# Changes to a nanobody against a Bacteroidota lipocalin-like protein

The surface covered by this nanobody was a patch of beta strands and adjoining loops on a lipocalin-like domain-containing protein from Bacteroidota. All structures and binding effects described here were computed, and none was measured.

Target sequence: MKKITILFLFLATLLSCSSNDISTSKDYQEKWQLTQMTGRMANSETTGSNMEWQEFYLLNANGTFTKSREKNKVVTQISGTYRLVNSSNGNILQFTYSSESEIIGSCSSLLKEEMYFQSENIFFSNWQQCDGPGLKYEKEY

Starting nanobody: QVQLVESGGGLVQAGGSLRLSCAASGFLSLLSIIYWYRQAPGKEREWVAAIGNAQDYIEYADSVKGRFTISRDNAKNTVYLQMNSLKPEDTAVYYCYVKLGREYWGQGTQVTVSA

Residues are numbered sequentially along each chain, without an antibody numbering scheme. At the start, the binder's CDR1 lay across a stretch of the target that included Glu30, Leu59 and Tyr82, CDR2 touched Arg83, and CDR3 met Phe117 and Glu120. Each round altered the best design so far and was compared with it.

## Round 1: Phe27 to Tyr and Ser32 to Arg

Changing Phe27 to Tyr and Ser32 to Arg, both in CDR1, gave a design that ranked far worse. Phe27 had rested against the target's Tyr28 and Lys139, while Ser32 grazed Leu84. The variant could not be placed reliably, so the effects of the added hydroxyl and the long, charged arginine could not be separated.

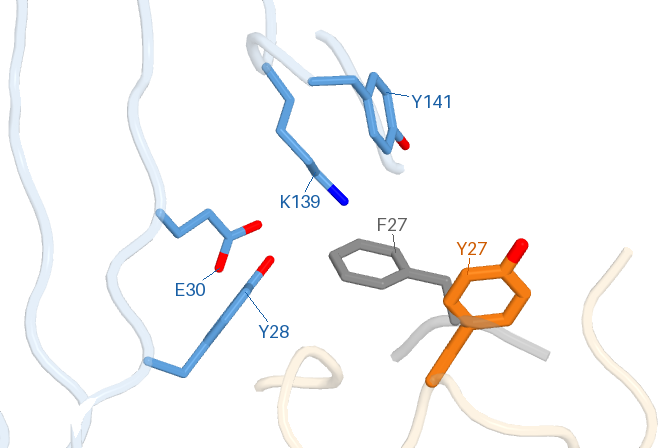
Phe27 to Tyr, overlaid on the earlier pose near target Tyr28, Glu30 and Lys139, with the old side chain gray, the new one orange and target residues blue. Dashes in these pictures mark polar contacts in a single prediction; the description keeps to bonds found in a majority of the models.

## Round 2: Tyr57 to Asn

With Tyr57 changed to Asn in CDR2, the design ranked about the same. The tyrosine had only brushed the target's Asn86, and the smaller amide formed a hydrogen bond to the backbone of Leu84. That bond brought no evident gain, and Tyr57 stayed.

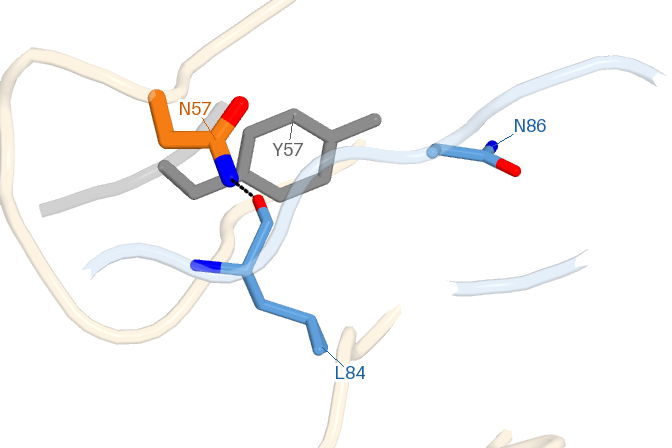
Tyr57 to Asn beside target Leu84 and Asn86.

## Round 3: Leu30 to Val

Leu30 to Val, in CDR1, was predicted to bind worse. The leucine had contacted the target's Tyr28, Glu30, Leu59, Asn60 and Ala61, with a backbone hydrogen bond to Glu30. No dependable pose emerged for valine, which may have been too short to span that surface.

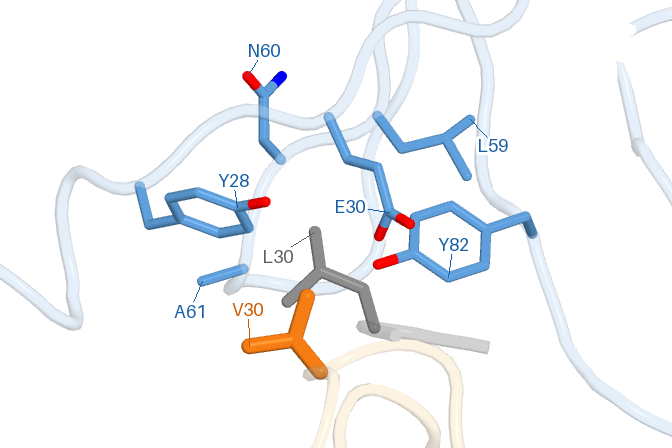
Leu30 to Val, overlaid on the earlier pose near target Tyr28, Glu30 and Leu59.

## Round 4: Leu31 to Phe and Leu100 to Ile

Leu31 to Phe in CDR1, together with Leu100 to Ile in CDR3, ranked better and became the best design so far. Leu31 had nestled among the target's Trp32, Leu59, Tyr82, Leu93 and Phe117. The pose shifted, and Phe31 lay against Tyr82 and Leu84, plausible partners for a flat, nonpolar ring. Ile100 still touched Phe117 but lacked the leucine's backbone hydrogen bond to Glu120.

Elsewhere, the binder's framework Val2 gained packing and a backbone hydrogen bond with Glu120, and its Phe27 left Lys139 and gained Ala61. Ser29 and Leu30 lost their hydrogen bonds to the target's Glu30. Neither change could be credited alone.

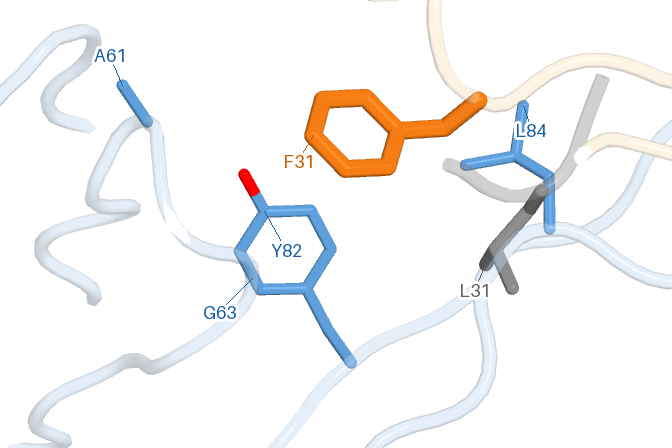
Leu31 to Phe near target Tyr82 and Leu84, with the old binder overlaid on the new pose.

## Round 5: Tyr57 to Leu

Changing Tyr57 to Leu ranked far worse. In the shifted pose, this CDR2 tyrosine had formed a hydrogen bond to the target's Asn86. The variant's position was uncertain, but leucine has no polar group, whereas the asparagine tolerated in the earlier pose did. Hydrogen-bonding ability may therefore have mattered here.

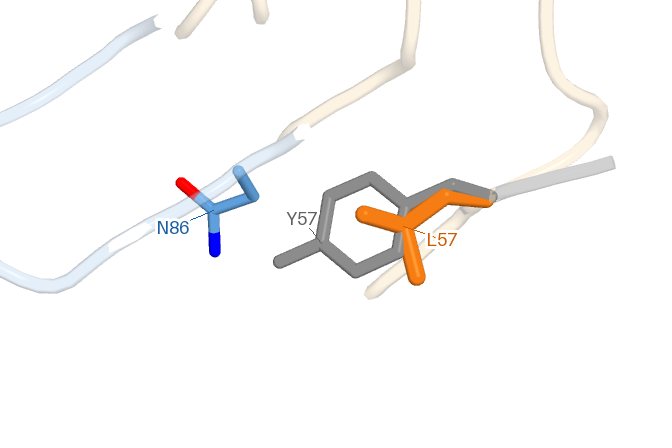
Tyr57 to Leu, overlaid on the earlier pose beside target Asn86.

## Round 6: Lys99 to His and Gly101 to Phe

The CDR3 pair Lys99 to His and Gly101 to Phe was predicted to bind far worse. Lys99 had lain along the target's Asn89 and Gly90 and made backbone hydrogen bonds with Asn91. Gly101 had skimmed Phe117, Gln118 and Ser119. Either new ring might have crowded the loop, though no reliable pose was available to show it.

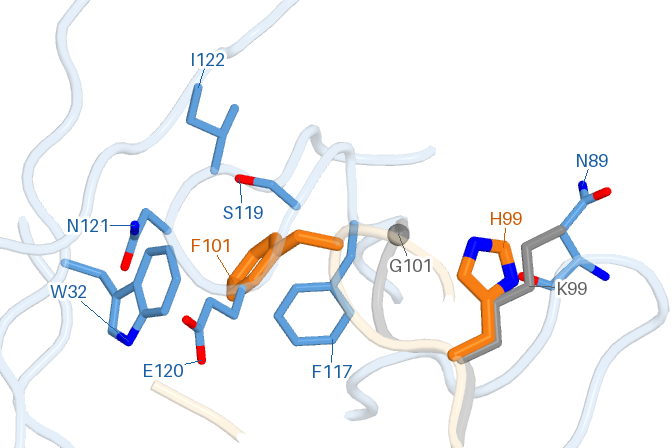
Lys99 to His and Gly101 to Phe, overlaid on the earlier pose near target Asn89, Phe117 and Ser119.

## Round 7: Phe27 to Leu

The design ranked worse with Phe27 changed to Leu. The CDR1 ring had covered the target's Gln29, Glu30, Ala61 and Tyr82. Leucine kept Glu30 and Ala61 but traded the others for Leu59 and Asn60. The binder's Ile33 and Lys99 each lost a backbone hydrogen bond to Asn91, suggesting that the ring helped seat distant parts of the interface.

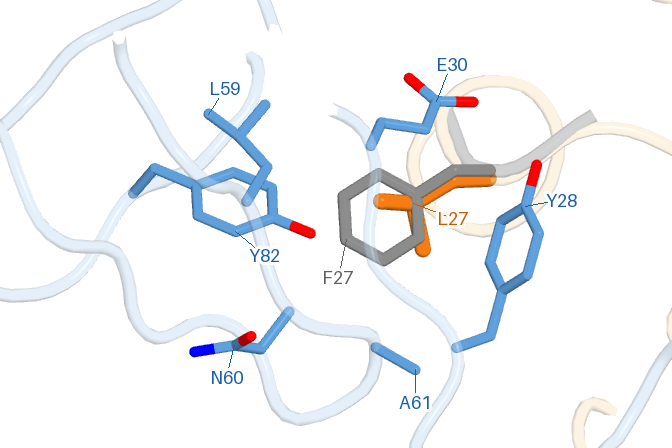
Phe27 to Leu near target Glu30, Leu59 and Ala61, with the old binder overlaid on the new pose.

## Round 8: Phe31 to Leu and Arg102 to Ser

Returning Phe31 to Leu while changing Arg102 to Ser ranked worse. Leu31 went back to its original hydrophobic cluster around the target's Trp32, and in CDR3 Ser102 made no lasting contact where arginine had touched Ser119. The pose moved again, restoring the CDR1 hydrogen bonds to Glu30 and separating the binder's Val2 from Glu120. This suggested that residue 31 steered the pose, although the serine could also have lowered the ranking.

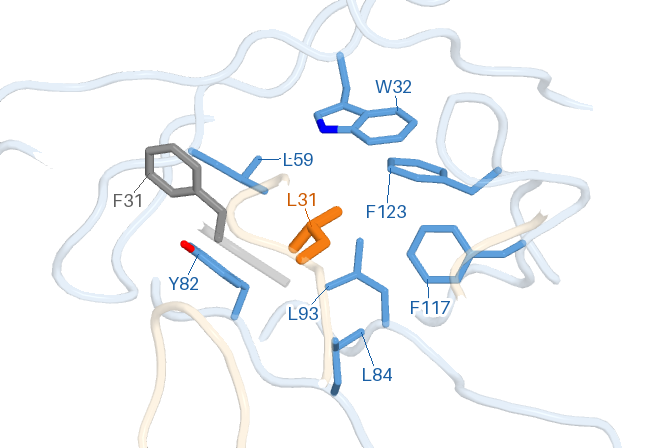
Phe31 to Leu near target Trp32, Leu59 and Tyr82, with the old binder overlaid on the new pose.

## Round 9: Lys99 to Pro and Gly101 to Asn

Lys99 to Pro combined with Gly101 to Asn ranked far worse, and the model found no convincing placement. Proline lacks a backbone NH and could have disrupted CDR3's pairing with the target's Asn91. Losing glycine's flexibility next to Phe117 and Ser119 might also have contributed.

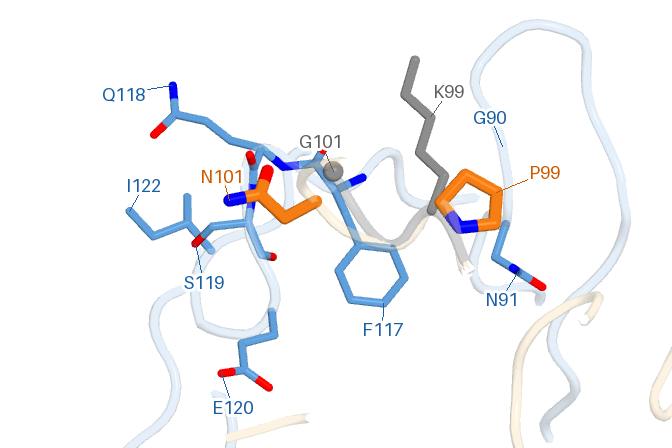
Lys99 to Pro and Gly101 to Asn, overlaid on the earlier pose near target Asn91, Phe117 and Ser119.

## Round 10: Asp56 to Pro

Asp56 to Pro, in CDR2, was predicted to bind far worse. The aspartate's faint contact with the target's Arg83 hardly explained why the pose became unreliable. Proline may have distorted the loop, or the negative charge near the arginine may have been useful.

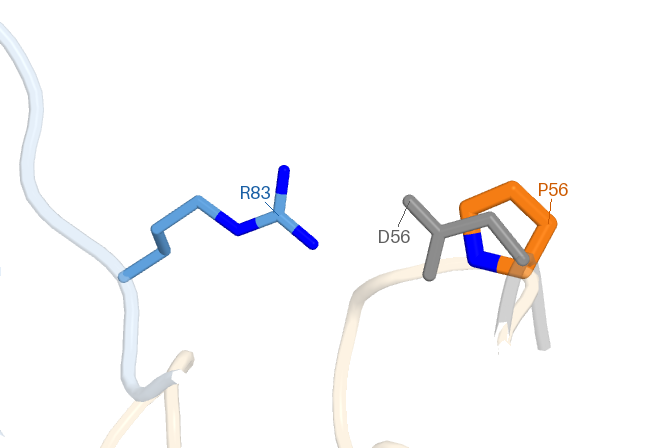
Asp56 to Pro, overlaid on the earlier pose beside target Arg83.

## Round 11: Lys99 to Leu

On its own, Lys99 to Leu ranked far worse and left the pose unresolved. Leucine could in principle make the same backbone bonds to the target's Asn91, so the side chain itself appeared to matter. A slender, charged lysine may have suited the polar loop at Asn89 and Gly90 better than any replacement tried.

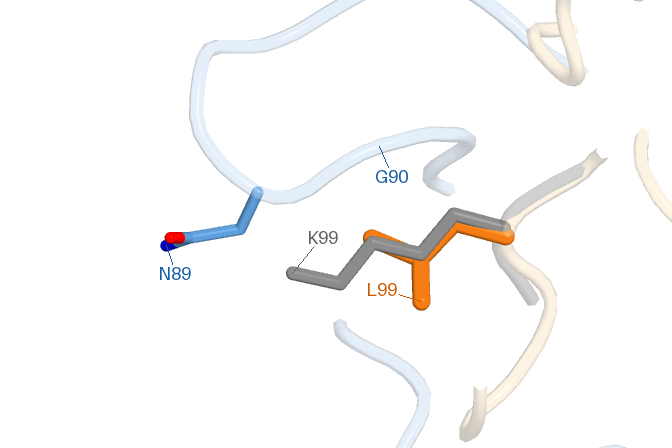
Lys99 to Leu, overlaid on the earlier pose beside target Asn89 and Gly90.

## Round 12: Ser32 to Ala

Ser32 to Ala, in CDR1, was predicted to bind far better and was carried forward. Both residues only grazed the target's Leu84 and Asn91, so the contacts did not explain the gain. Removing a poorly satisfied hydroxyl while keeping the residue small may have helped.

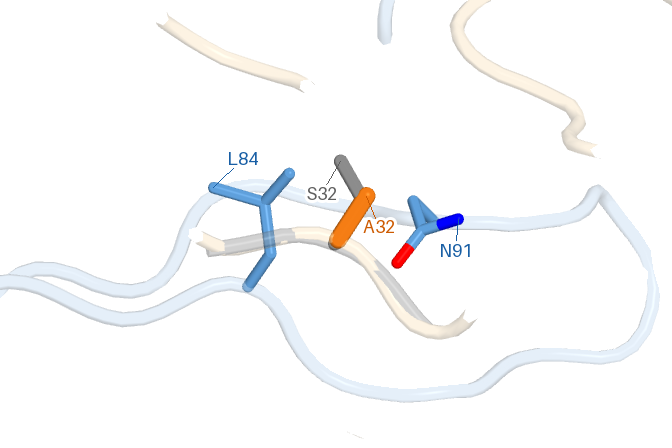
Ser32 to Ala beside target Leu84 and Asn91.

## Round 13: Phe27 to Tyr

Changing Phe27 to Tyr alone ranked far worse, with no trustworthy pose. The ring had sat against the target's Gln29, Glu30, Ala61 and Tyr82, and the only addition was a hydroxyl. Together with the leucine result, this suggested a site that suited an aromatic ring but could not accommodate a polar tip.

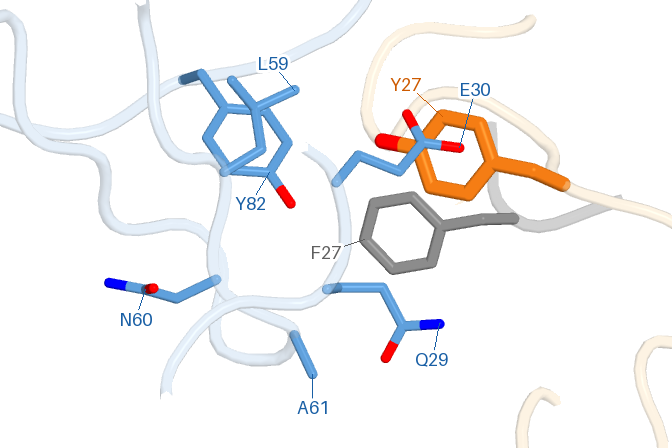
Phe27 to Tyr, overlaid on the earlier pose near target Gln29, Glu30, Ala61 and Tyr82.

## Round 14: Tyr35 to Phe

With Tyr35 changed to Phe in CDR1, the design ranked better and became the best design so far. The tyrosine's hydrogen bond to the target's Asn86 gave way to a light touch, while the binder's Ile33 gained packing against Asn91. Removing the hydroxyl may have let the neighbouring surfaces settle closer.

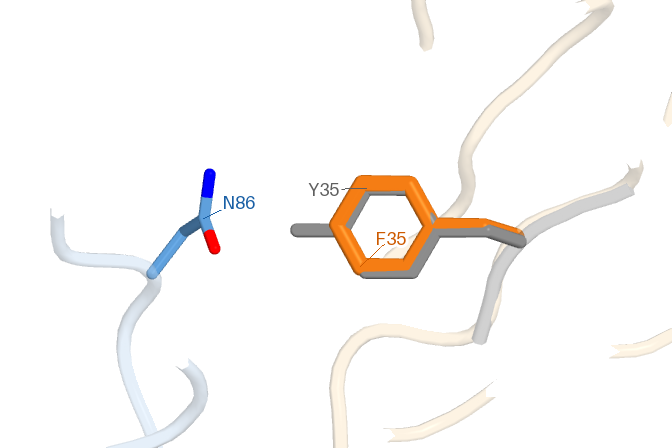
Tyr35 to Phe beside target Asn86.

## Round 15: Phe27 to Tyr and Tyr104 to Phe

Phe27 to Tyr paired with Tyr104 to Phe ranked far worse and could not be placed with confidence. Tyr104, in CDR3, had made only marginal contact with the target's Glu120. Tyrosine at binder position 27 had already caused a similar drop alone, so little could be learned about Phe104.

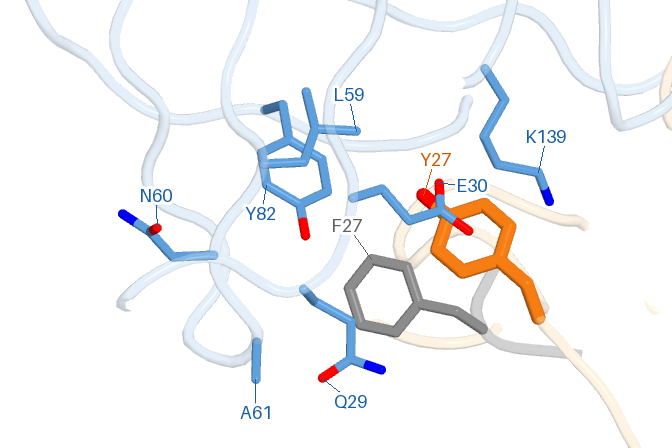
Phe27 to Tyr, overlaid on the earlier pose near target Glu30, Ala61 and Tyr82.

## Round 16: Ile33 to Gln

Ile33 to Gln, in CDR1, was predicted to bind far worse. Isoleucine had packed against the target's Val85, Asn86 and Asn91. Glutamine retained the backbone hydrogen bond to Asn91 but packed only against Asn86, and the binder's Phe31 lost touch with Gly63. A branched, nonpolar shape seemed to fit this spot better, despite the polar neighbours.

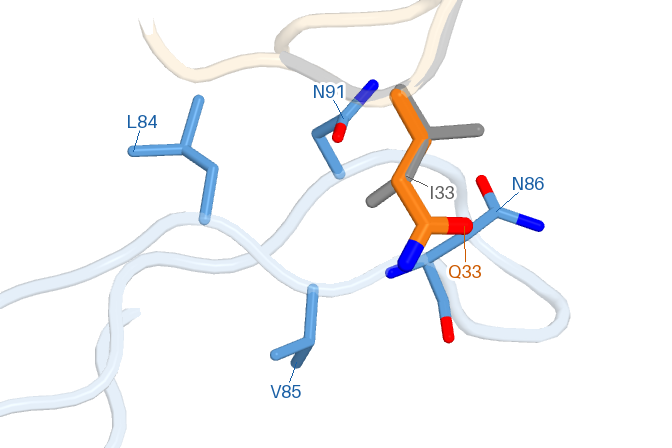
Ile33 to Gln beside target Val85, Asn86 and Asn91.

## Round 17: Ile100 to Leu and Arg102 to Gly

Reverting Ile100 to Leu and changing Arg102 to Gly ranked worse. Leu100 touched the target's Asn91 and Phe117 and regained its backbone bond to Glu120, which the binder's Tyr104 also packed against. Gly102 merely skimmed Gln118 and Ser119. Losing the arginine's packing on Ser119 may have outweighed those gains, as in round 8, but that change was never tested alone.

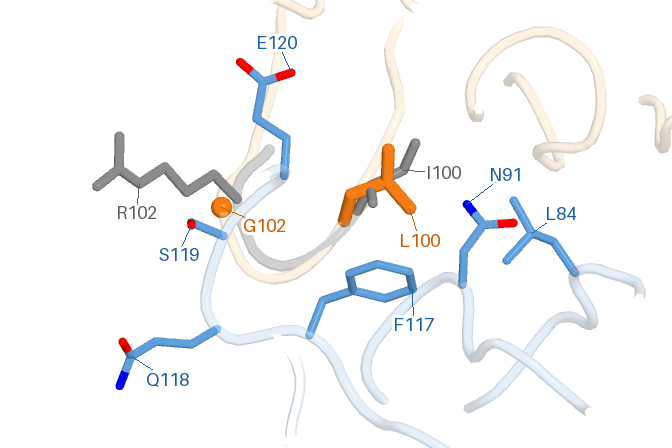
Ile100 to Leu and Arg102 to Gly near target Asn91, Phe117, Ser119 and Glu120.

## Round 18: Ile33 to Leu and Asp56 to Tyr

The combination of Ile33 to Leu and Asp56 to Tyr ranked far worse, and its pose was uncertain. Leucine moved the branch point of the side chain that had fitted the target's Val85, Asn86 and Asn91. Tyrosine replaced a negative charge near Arg83 with a bulky ring. Either could have been responsible.

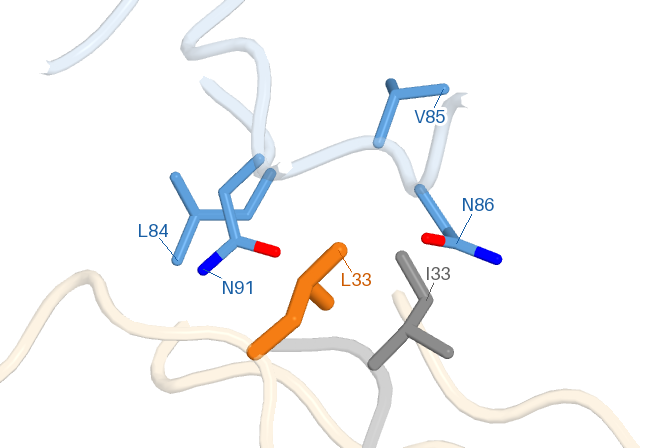
Ile33 to Leu, overlaid on the earlier pose or shown as modelled, near target Val85, Asn86 and Asn91.

## The resulting design

The best design overall came from round 14 and carried Leu31 to Phe, Ser32 to Ala, Tyr35 to Phe and Leu100 to Ile. It ranked far better than the start, and its interface was predicted with confidence.

Final nanobody: QVQLVESGGGLVQAGGSLRLSCAASGFLSLFAIIFWYRQAPGKEREWVAAIGNAQDYIEYADSVKGRFTISRDNAKNTVYLQMNSLKPEDTAVYYCYVKIGREYWGQGTQVTVSA

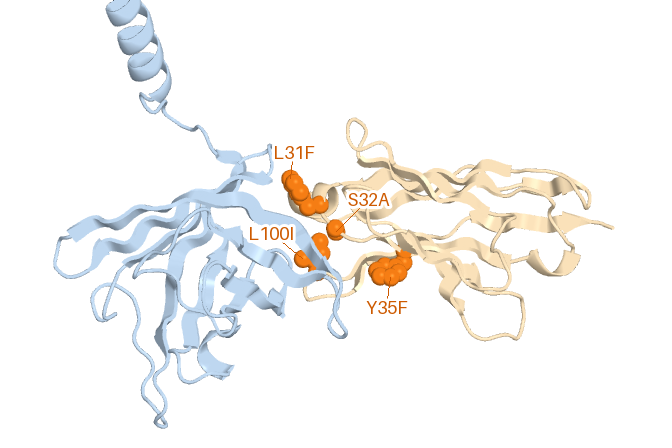
The whole final complex, with the target pale blue, the binder pale orange and side chains that differ from the start as orange spheres.

## What this target wants from a binder

The predictions favored a nonpolar CDR1, with Phe27 against the target's Ala61 and Tyr82, Leu28 on Phe117, Phe31 on Tyr82 and Leu84, and Ile33 along Val85, Asn86 and Asn91. Beside these, the binder did better with a small alanine at 32 and a phenylalanine at 35, each lacking the original hydroxyl.

The binder's Ile33 and Lys99 held the target's Asn91 through backbone hydrogen bonds, and its Val2 similarly held Glu120. The models also favored a hydrogen-bonding side chain at binder position 57. Phe31, Ile100, Gly101 and Arg102 belonged to the preferred combination, though none was tested in isolation.

The predictions argued against tyrosine or leucine at binder position 27, glutamine at 33, proline at 56, leucine at 57 and replacing Lys99, as well as valine at 30 in the starting pose. An extra hydrogen bond was no guarantee of a better ranking, and side-chain fit often appeared to matter more.